The target was a putative lipoprotein from an unclassified Marinomonas, possibly a single domain of it. Its site was mostly a face of beta strands, hydrophobic in the middle and charged around the rim.

Target sequence: MKKSIVILLSFVLVACTTSTPKEWRYRIGPTNDEIHNTGLGFFFEDKKLFQGYEVGSVSDFQKKSILKGKFKFFHVGKRSVKHGVPVGAFVEWVSFVSKKRYGIALDLPKNLPEMMMDTTSASNCQSLFVPKNLVFGLAPNGYVEVYLFNGCWDESVLVSRAFAKEVETEYDKSYALEEQYGINEFHNKNKEFLEKNEMPYWRFQLDQEPISTSYGVISLPPENAK

Starting minibinder, 89 residues: MEIDVEENKEGGYYRATVRDGDKTATVWIYKPGFSKRKLSKETVAEIAARAYRAYLKRKRRRKRVFLLIVTKDKKGRLIRTPVEIELLS

Computed backbone of the complex, before any changes:
Amino acid sequence: MKKSIVILLSFVLVACTTSTPKEWRYRIGPTNDEIHNTGLGFFFEDKKLFQGYEVGSVSDFQKKSILKGKFKFFHVGKRSVKHGVPVGAFVEWVSFVSKKRYGIALDLPKNLPEMMMDTTSASNCQSLFVPKNLVFGLAPNGYVEVYLFNGCWDESVLVSRAFAKEVETEYDKSYALEEQYGINEFHNKNKEFLEKNEMPYWRFQLDQEPISTSYGVISLPPENAK
Amino acid sequence: MEIDVEENKEGGYYRATVRDGDKTATVWIYKPGFSKRKLSKETVAEIAARAYRAYLKRKRRRKRVFLLIVTKDKKGRLIRTPVEIELLS
């Protein structure tokens, strides 16, 4: 009993030195695509919602990299959230390659605060971030990865993955999606490349199952209600 | 199905209680996008009903589920509403 008390005090002292961040950052970006981020937000335990602004157009459409079959997410739009760590998120974007609007809502793991503050490293990377940034990686087929980035590519931590659903909107029917955001211009500039090359759509990503904690809920299309 | 709607102005959401036979769910419906526009009680109830039905169709249900619900307004414009739902029973 006395030894158990000493052990519990040791765990309490460690817990007391680990704090949940009051401010953290997120990033968003595509792979093998150009996107327009049309929505991003975070759910919190206290039922507060943070809704971010459009990050705007973000591009990682690099023909040389695409031909080599590279699957890295380019991420920009570093933004701060001055609130506790989220328990869920949503993201909506338009893919220029696929000419589709995608949306998804995801849950996030309960231990996200601990993962964000974890400074254990297996590499000699310089200039590491604490808390780690929450990154939304977006692919042209609607695949989404959510991961933690500390400034070191080799130490990124996957926290969620799923396939977003295509979002059908009446606005896109009245004003064709291709005529929005410069999508037609993108396709005109890249017409020869896109016609001659099939996009390497993520063979290993297509074979991977969603993480159950990221097994989030999907944007629902409009119903034909009278 | 019976749906009672309450507004929480401080939290920036509506809370809907969905009663469907012996099942009860709570739905938190957040104001859409950057709009500060008040949603009608009818619209909030429709969003709650759609969220509840979507929740029931899931093969692997969780206690808490997050949704992005799409509805139409009276002018045919699409409203995208972040939603959280929890089944109580």

At the outset, binder Y30, F66 and P82 lay over the patch formed by target F43, L49, V87 and F90. Around it, binder R64, R80 and E84 paired with target E45, E92 and K47, respectively. All structures and changes in binding described here were predicted, not measured.

## Candidate 1

The swap was P to L at position 82, predicted to give a better binder. From strand 5, leucine met the same target residues as proline had, F43, L49 and F90, perhaps filling the space better and suiting a strand more naturally. Binder L78 also gained a backbone hydrogen bond to target E170. This became the parent, the design on which further swaps were made.

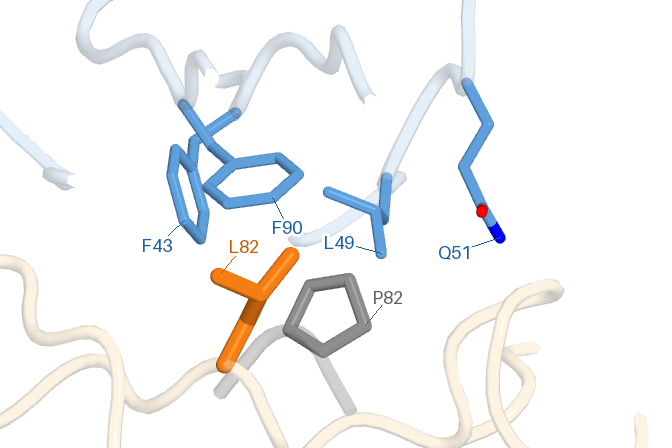
P to L at position 82, with the old side chain gray, the new one orange, and target F43, L49, Q51 and F90 blue. Each close-up shows one of several predicted models, with close polar atoms joined by dashes; the text counts only contacts that most of the models share.

## Candidate 2

Given T to V at position 71 and D to N at position 73, predicted binding dropped sharply. Neither strand 4 position touched the target steadily, before or after. The binder shifted, but the contacts did not explain the loss. The parent was kept.

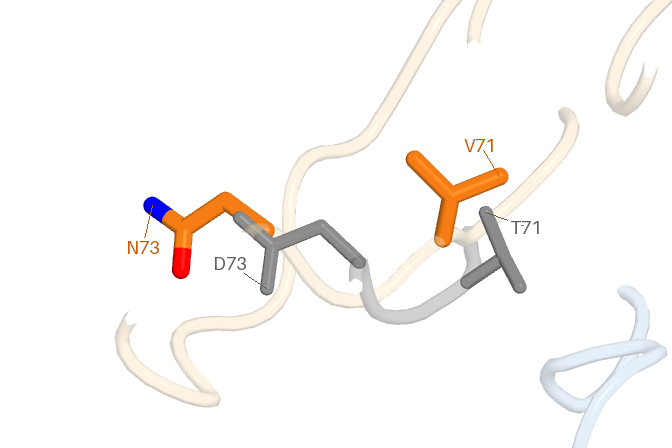
T to V at position 71 and D to N at position 73, with the old binder laid onto the new pose.

## Candidate 3

With Y to H at position 13 and L to F at position 68, there was reason to expect much weaker binding. Binder Y13 had rested against target K47, and binder L68 against target G103. The variant could not be placed reliably, and neither swap could be blamed alone.

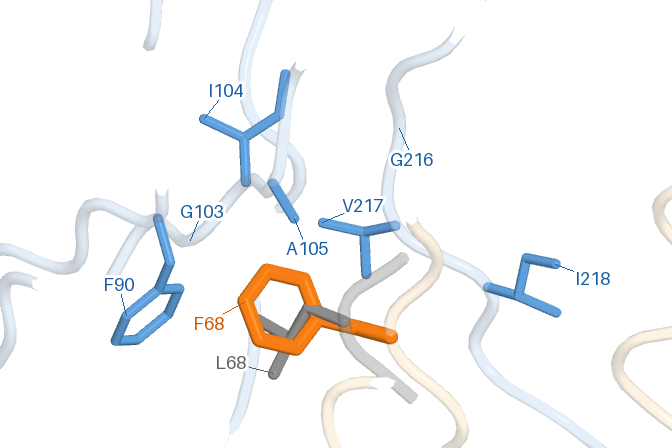
L to F at position 68, overlaid on the parent's pose near target F90, G103, I104 and A105.

## Candidate 4

Once R to F at position 64 was made, the modelled interaction was badly undermined. On strand 4, arginine had formed a salt bridge with target E45 and leaned on V87, despite the like charge of K47 nearby. Phenylalanine only grazed that lysine, suggesting that the lost contacts outweighed any relief from repulsion.

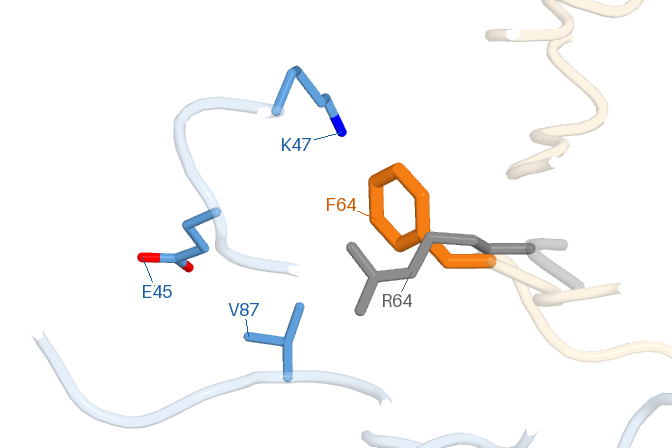
R to F at position 64, beside target E45, K47 and V87.

## Candidate 5

It seemed that Y to M at position 30 and A to K at position 54 left predicted affinity lower. Methionine still met target F43 and L49, but lost tyrosine's packing and hydrogen bond with target K47. The new lysine, on helix 1, sat near target K165, and the pose moved. Either the missing hydroxyl or the like charges could have hurt.

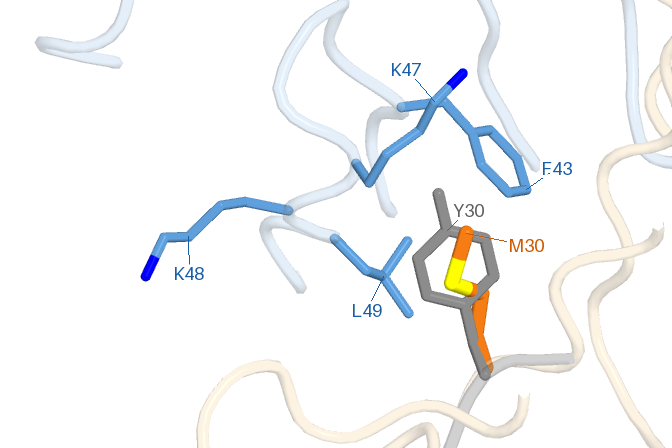
Y to M at position 30, with target F43, K47, K48 and L49.

## Candidate 6

Here the swap was R to A at position 80, computed to give a far worse binder. From strand 5, arginine had paired with target E92 and lain against T169. Alanine offered neither charge nor reach, and no dependable pose emerged, so this arginine probably served as an anchor.

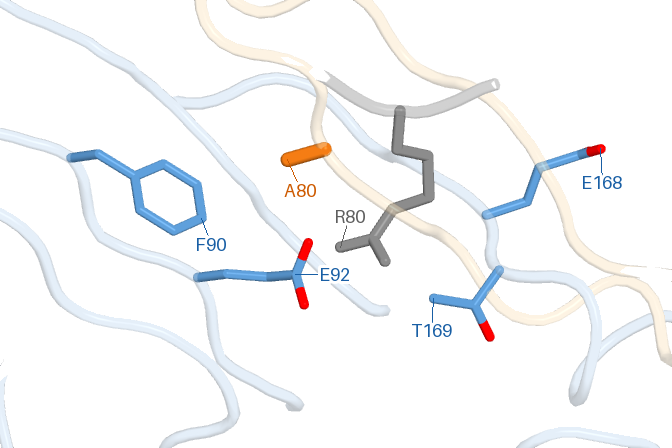
R to A at position 80, overlaid on the parent's pose near target F90, E92, E168 and T169.

## Candidate 7

Given Y to G at position 13 and R to L at position 62, computed binding fell steeply. One swap removed the ring beside target K47, the other a loop's salt bridge to target D107. Glycine may also have loosened strand 2. The binder's placement became uncertain, and the effects could not be separated.

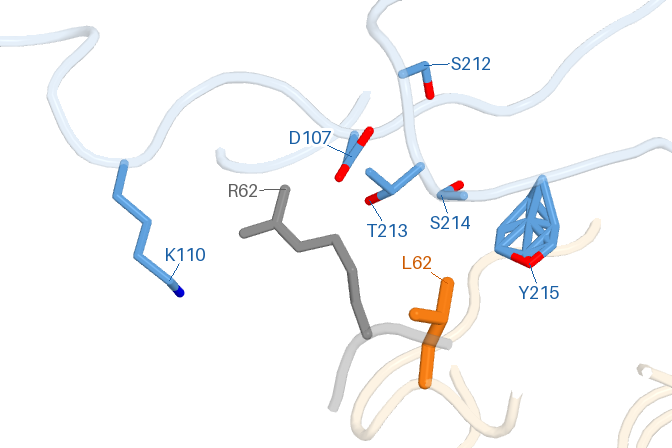
R to L at position 62, near target D107, K110 and Y215.

## Candidate 8

There was reason to expect that V to A at position 27 and A to E at position 54 made binding stronger. These positions, on strand 3 and helix 1, had no lasting contact with the target in either design. The pose changed, but no direct contact accounted for the gain. Both swaps passed into the new parent.

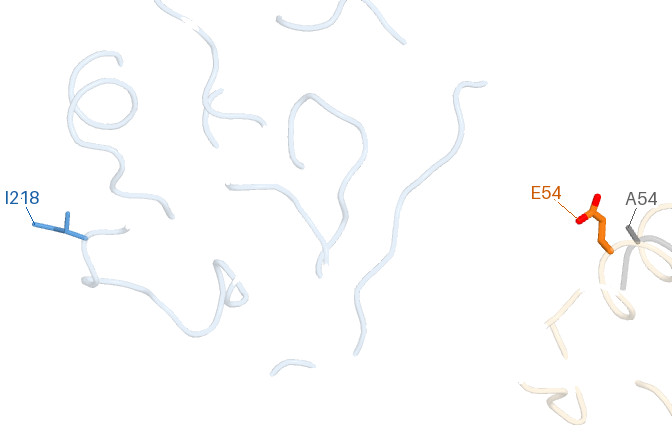
A to E at position 54, with target I218.

## Candidate 9

Once L to Y at position 68 and L to I at position 78 were made, the predicted interaction stayed much as in the parent. On strand 4, tyrosine kept target G103, left F90, reached I104 and V167, and hydrogen-bonded to E92. Binder I78 preserved leucine's contacts with target E168, T169, E170 and K173. New backbone hydrogen bonds formed elsewhere, but binder Y13 and Y30 stopped packing against target K47, perhaps offsetting the gains. Neither swap was kept.

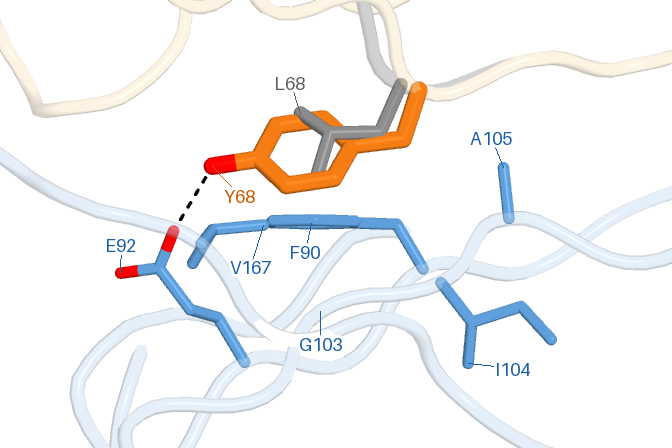
L to Y at position 68, among target F90, E92, G103, I104 and V167.

## Candidate 10

It appeared that Y to Q at position 13 and F to M at position 66 lowered modelled affinity. Glutamine scarcely reached target K47, whereas methionine retained all of phenylalanine's neighbours, including target F43, V87 and A105. Losing either aromatic ring may have cost more than was recovered elsewhere, as by a salt bridge from binder E86 to target K47.

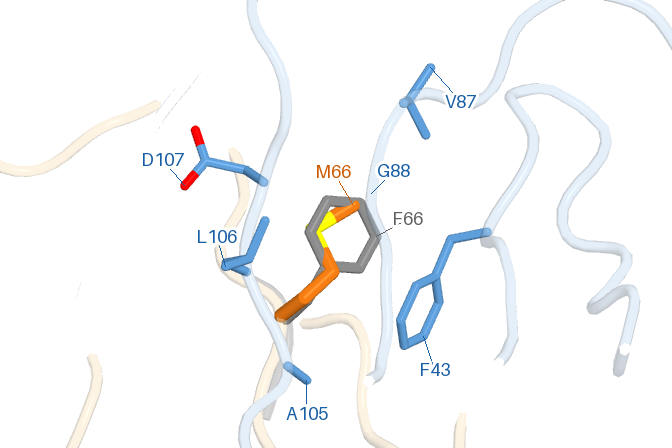
F to M at position 66, against target F43, V87, G88, A105, L106 and D107.

## Candidate 11

The swaps were R to P at position 62 and R to E at position 80, predicted to give a much poorer binder. They removed the partners of target D107 and E92, and no trustworthy pose remained. Glutamate might have repelled target E92, though simply losing binder R80 had already proved as disruptive to the pose.

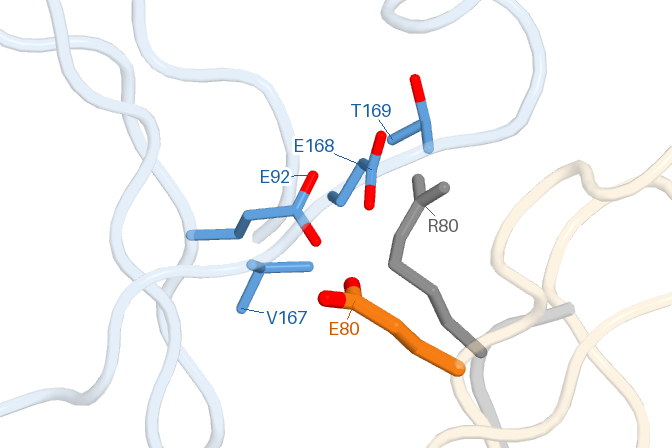
R to E at position 80, overlaid on the parent's pose near target E92, V167, E168 and T169.

## Candidate 12

Given L to Y at position 68 alone, predicted binding stayed about level. Tyrosine again traded target F90 for I104, V167 and a hydrogen bond to E92. That bond may only have repaid the cost of taking polar groups out of water. The parent kept its leucine.

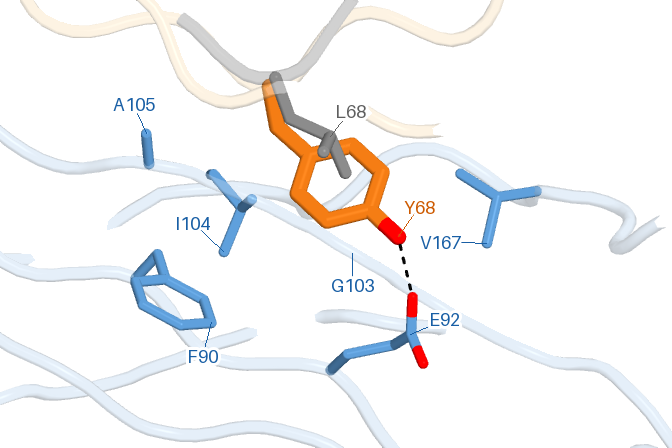
L to Y at position 68, with target F90, E92, G103, I104 and V167.

## Candidate 13

G to E at position 11 could be expected to make binding neither stronger nor weaker. This loop position, previously clear of the target, gained a salt bridge to target K48. Meanwhile the binder shifted and its Y13 came off target K47, possibly an even trade. The swap was not carried forward.

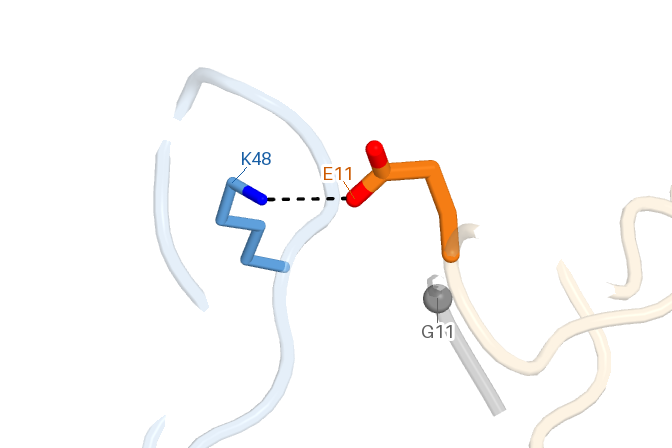
G to E at position 11, beside target K48.

## Candidate 14

Once P to M at position 32 and R to K at position 77 were made, the modelled interaction was strengthened. Where the loop's proline had made no steady contact, methionine reached target F90 and E92. Binder K31 and G33 gained backbone hydrogen bonds to target Q51, although binder Y30 and L68 each lost some packing. Lysine lay against target E170 as arginine had. The loop seemed the likelier source of the gain, but neither swap was tested alone. Both entered the parent.

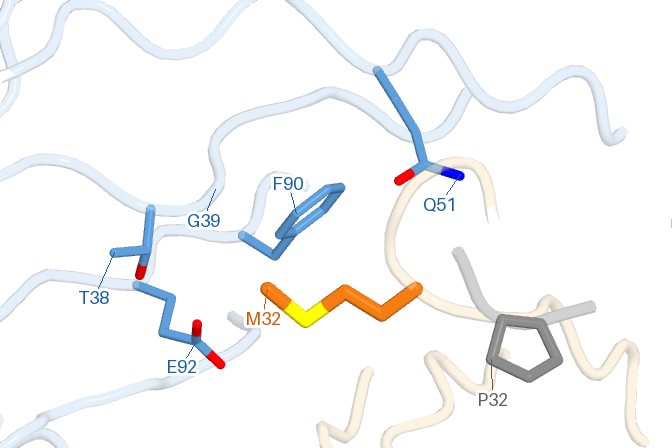
P to M at position 32 near target Q51, F90 and E92, with the old binder laid onto the new pose.

## Candidate 15

It seemed that L to V at position 68 and L to Y at position 82 left computed affinity far lower. Valine exchanged target G103 for A105, while tyrosine left target L49 and hydrogen-bonded to E92. The binder moved and lost its backbone bonds to target Q51. Tyrosine may have been too bulky for the patch, though valine could have contributed.

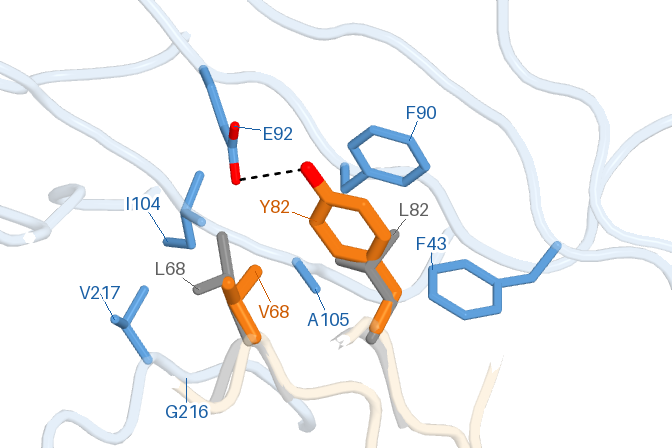
L to V at position 68 and L to Y at position 82 near target F43, F90, E92 and I104, with the old binder laid onto the new pose.

## Candidate 16

This candidate carried Y to E at position 30 and L to R at position 82, and was predicted to bind far worse. Both original residues had covered target F43 and L49, and the variant found no convincing pose. Burying charges against that hydrophobic surface was probably too costly.

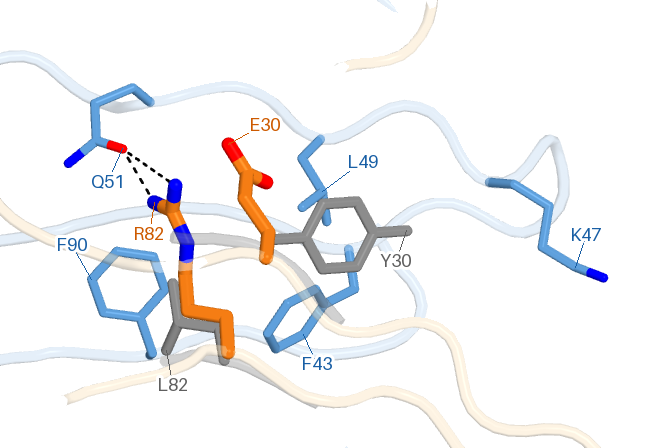
Y to E at position 30 and L to R at position 82, with target F43, K47, L49, Q51 and F90.

## Candidate 17

Given F to Y at position 34, modelled binding held roughly steady. The loop's ring stayed against target Q51 and added a hydrogen bond to its backbone, perhaps no better than one to water. The parent was unchanged.

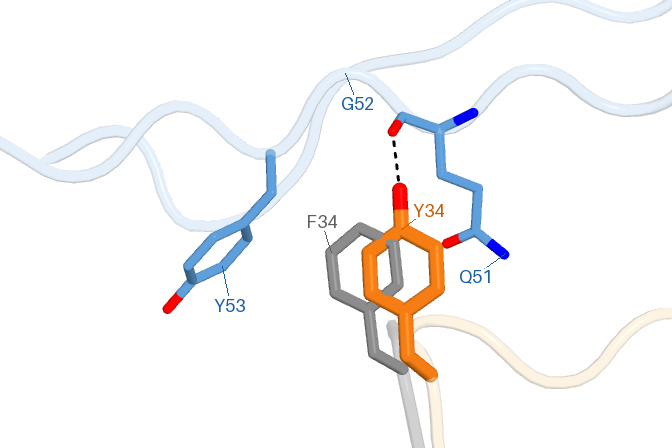
F to Y at position 34, beside target Q51, G52 and Y53.

## Candidate 18

There was reason to expect that L to I at position 82 made binding weaker. Isoleucine kept target F43 and F90 but exchanged L49 for A105. As the binder shifted, its M32 left target E92 and its backbone bonds to target Q51 disappeared. Branching next to the backbone apparently fitted less well, even at equal size.

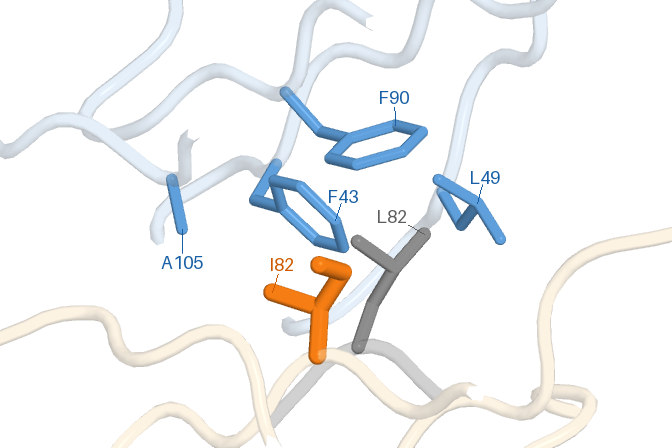
L to I at position 82, with target F43, L49, F90 and A105.

## The resulting design

Candidate 14 was the best overall, with a confidently modelled interface and far better predicted binding than the start. It carried A27, M32, E54, K77 and L82.

Final sequence: MEIDVEENKEGGYYRATVRDGDKTATAWIYKMGFSKRKLSKETVAEIAARAYREYLKRKRRRKRVFLLIVTKDKKGKLIRTLVEIELLS

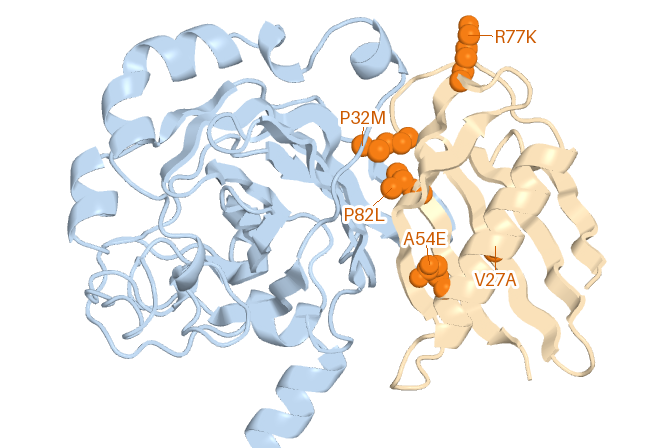
The final complex, with the target pale blue, the binder pale orange, and side chains that differ from the start as orange spheres.

The predictions favored a hydrophobic centre over target F43, L49 and F90. Leucine at binder position 82 outdid both proline and isoleucine. The aromatic binder residues Y13, Y30 and F66 looked worth keeping, though they were only replaced in paired swaps. So did binder M32, in a stretch whose backbone bonded to target Q51.

At the rim, the predictions favored arginines facing acids: binder R64 with target E45, binder R80 with target E92 and, less certainly, binder R62 with target D107. Extra polar contacts from binder positions 11, 34 and 68 brought no clear benefit. The changes to avoid were removing those arginines and, judging from paired swaps, putting charge or a bulky polar ring in the hydrophobic centre where leucine fitted.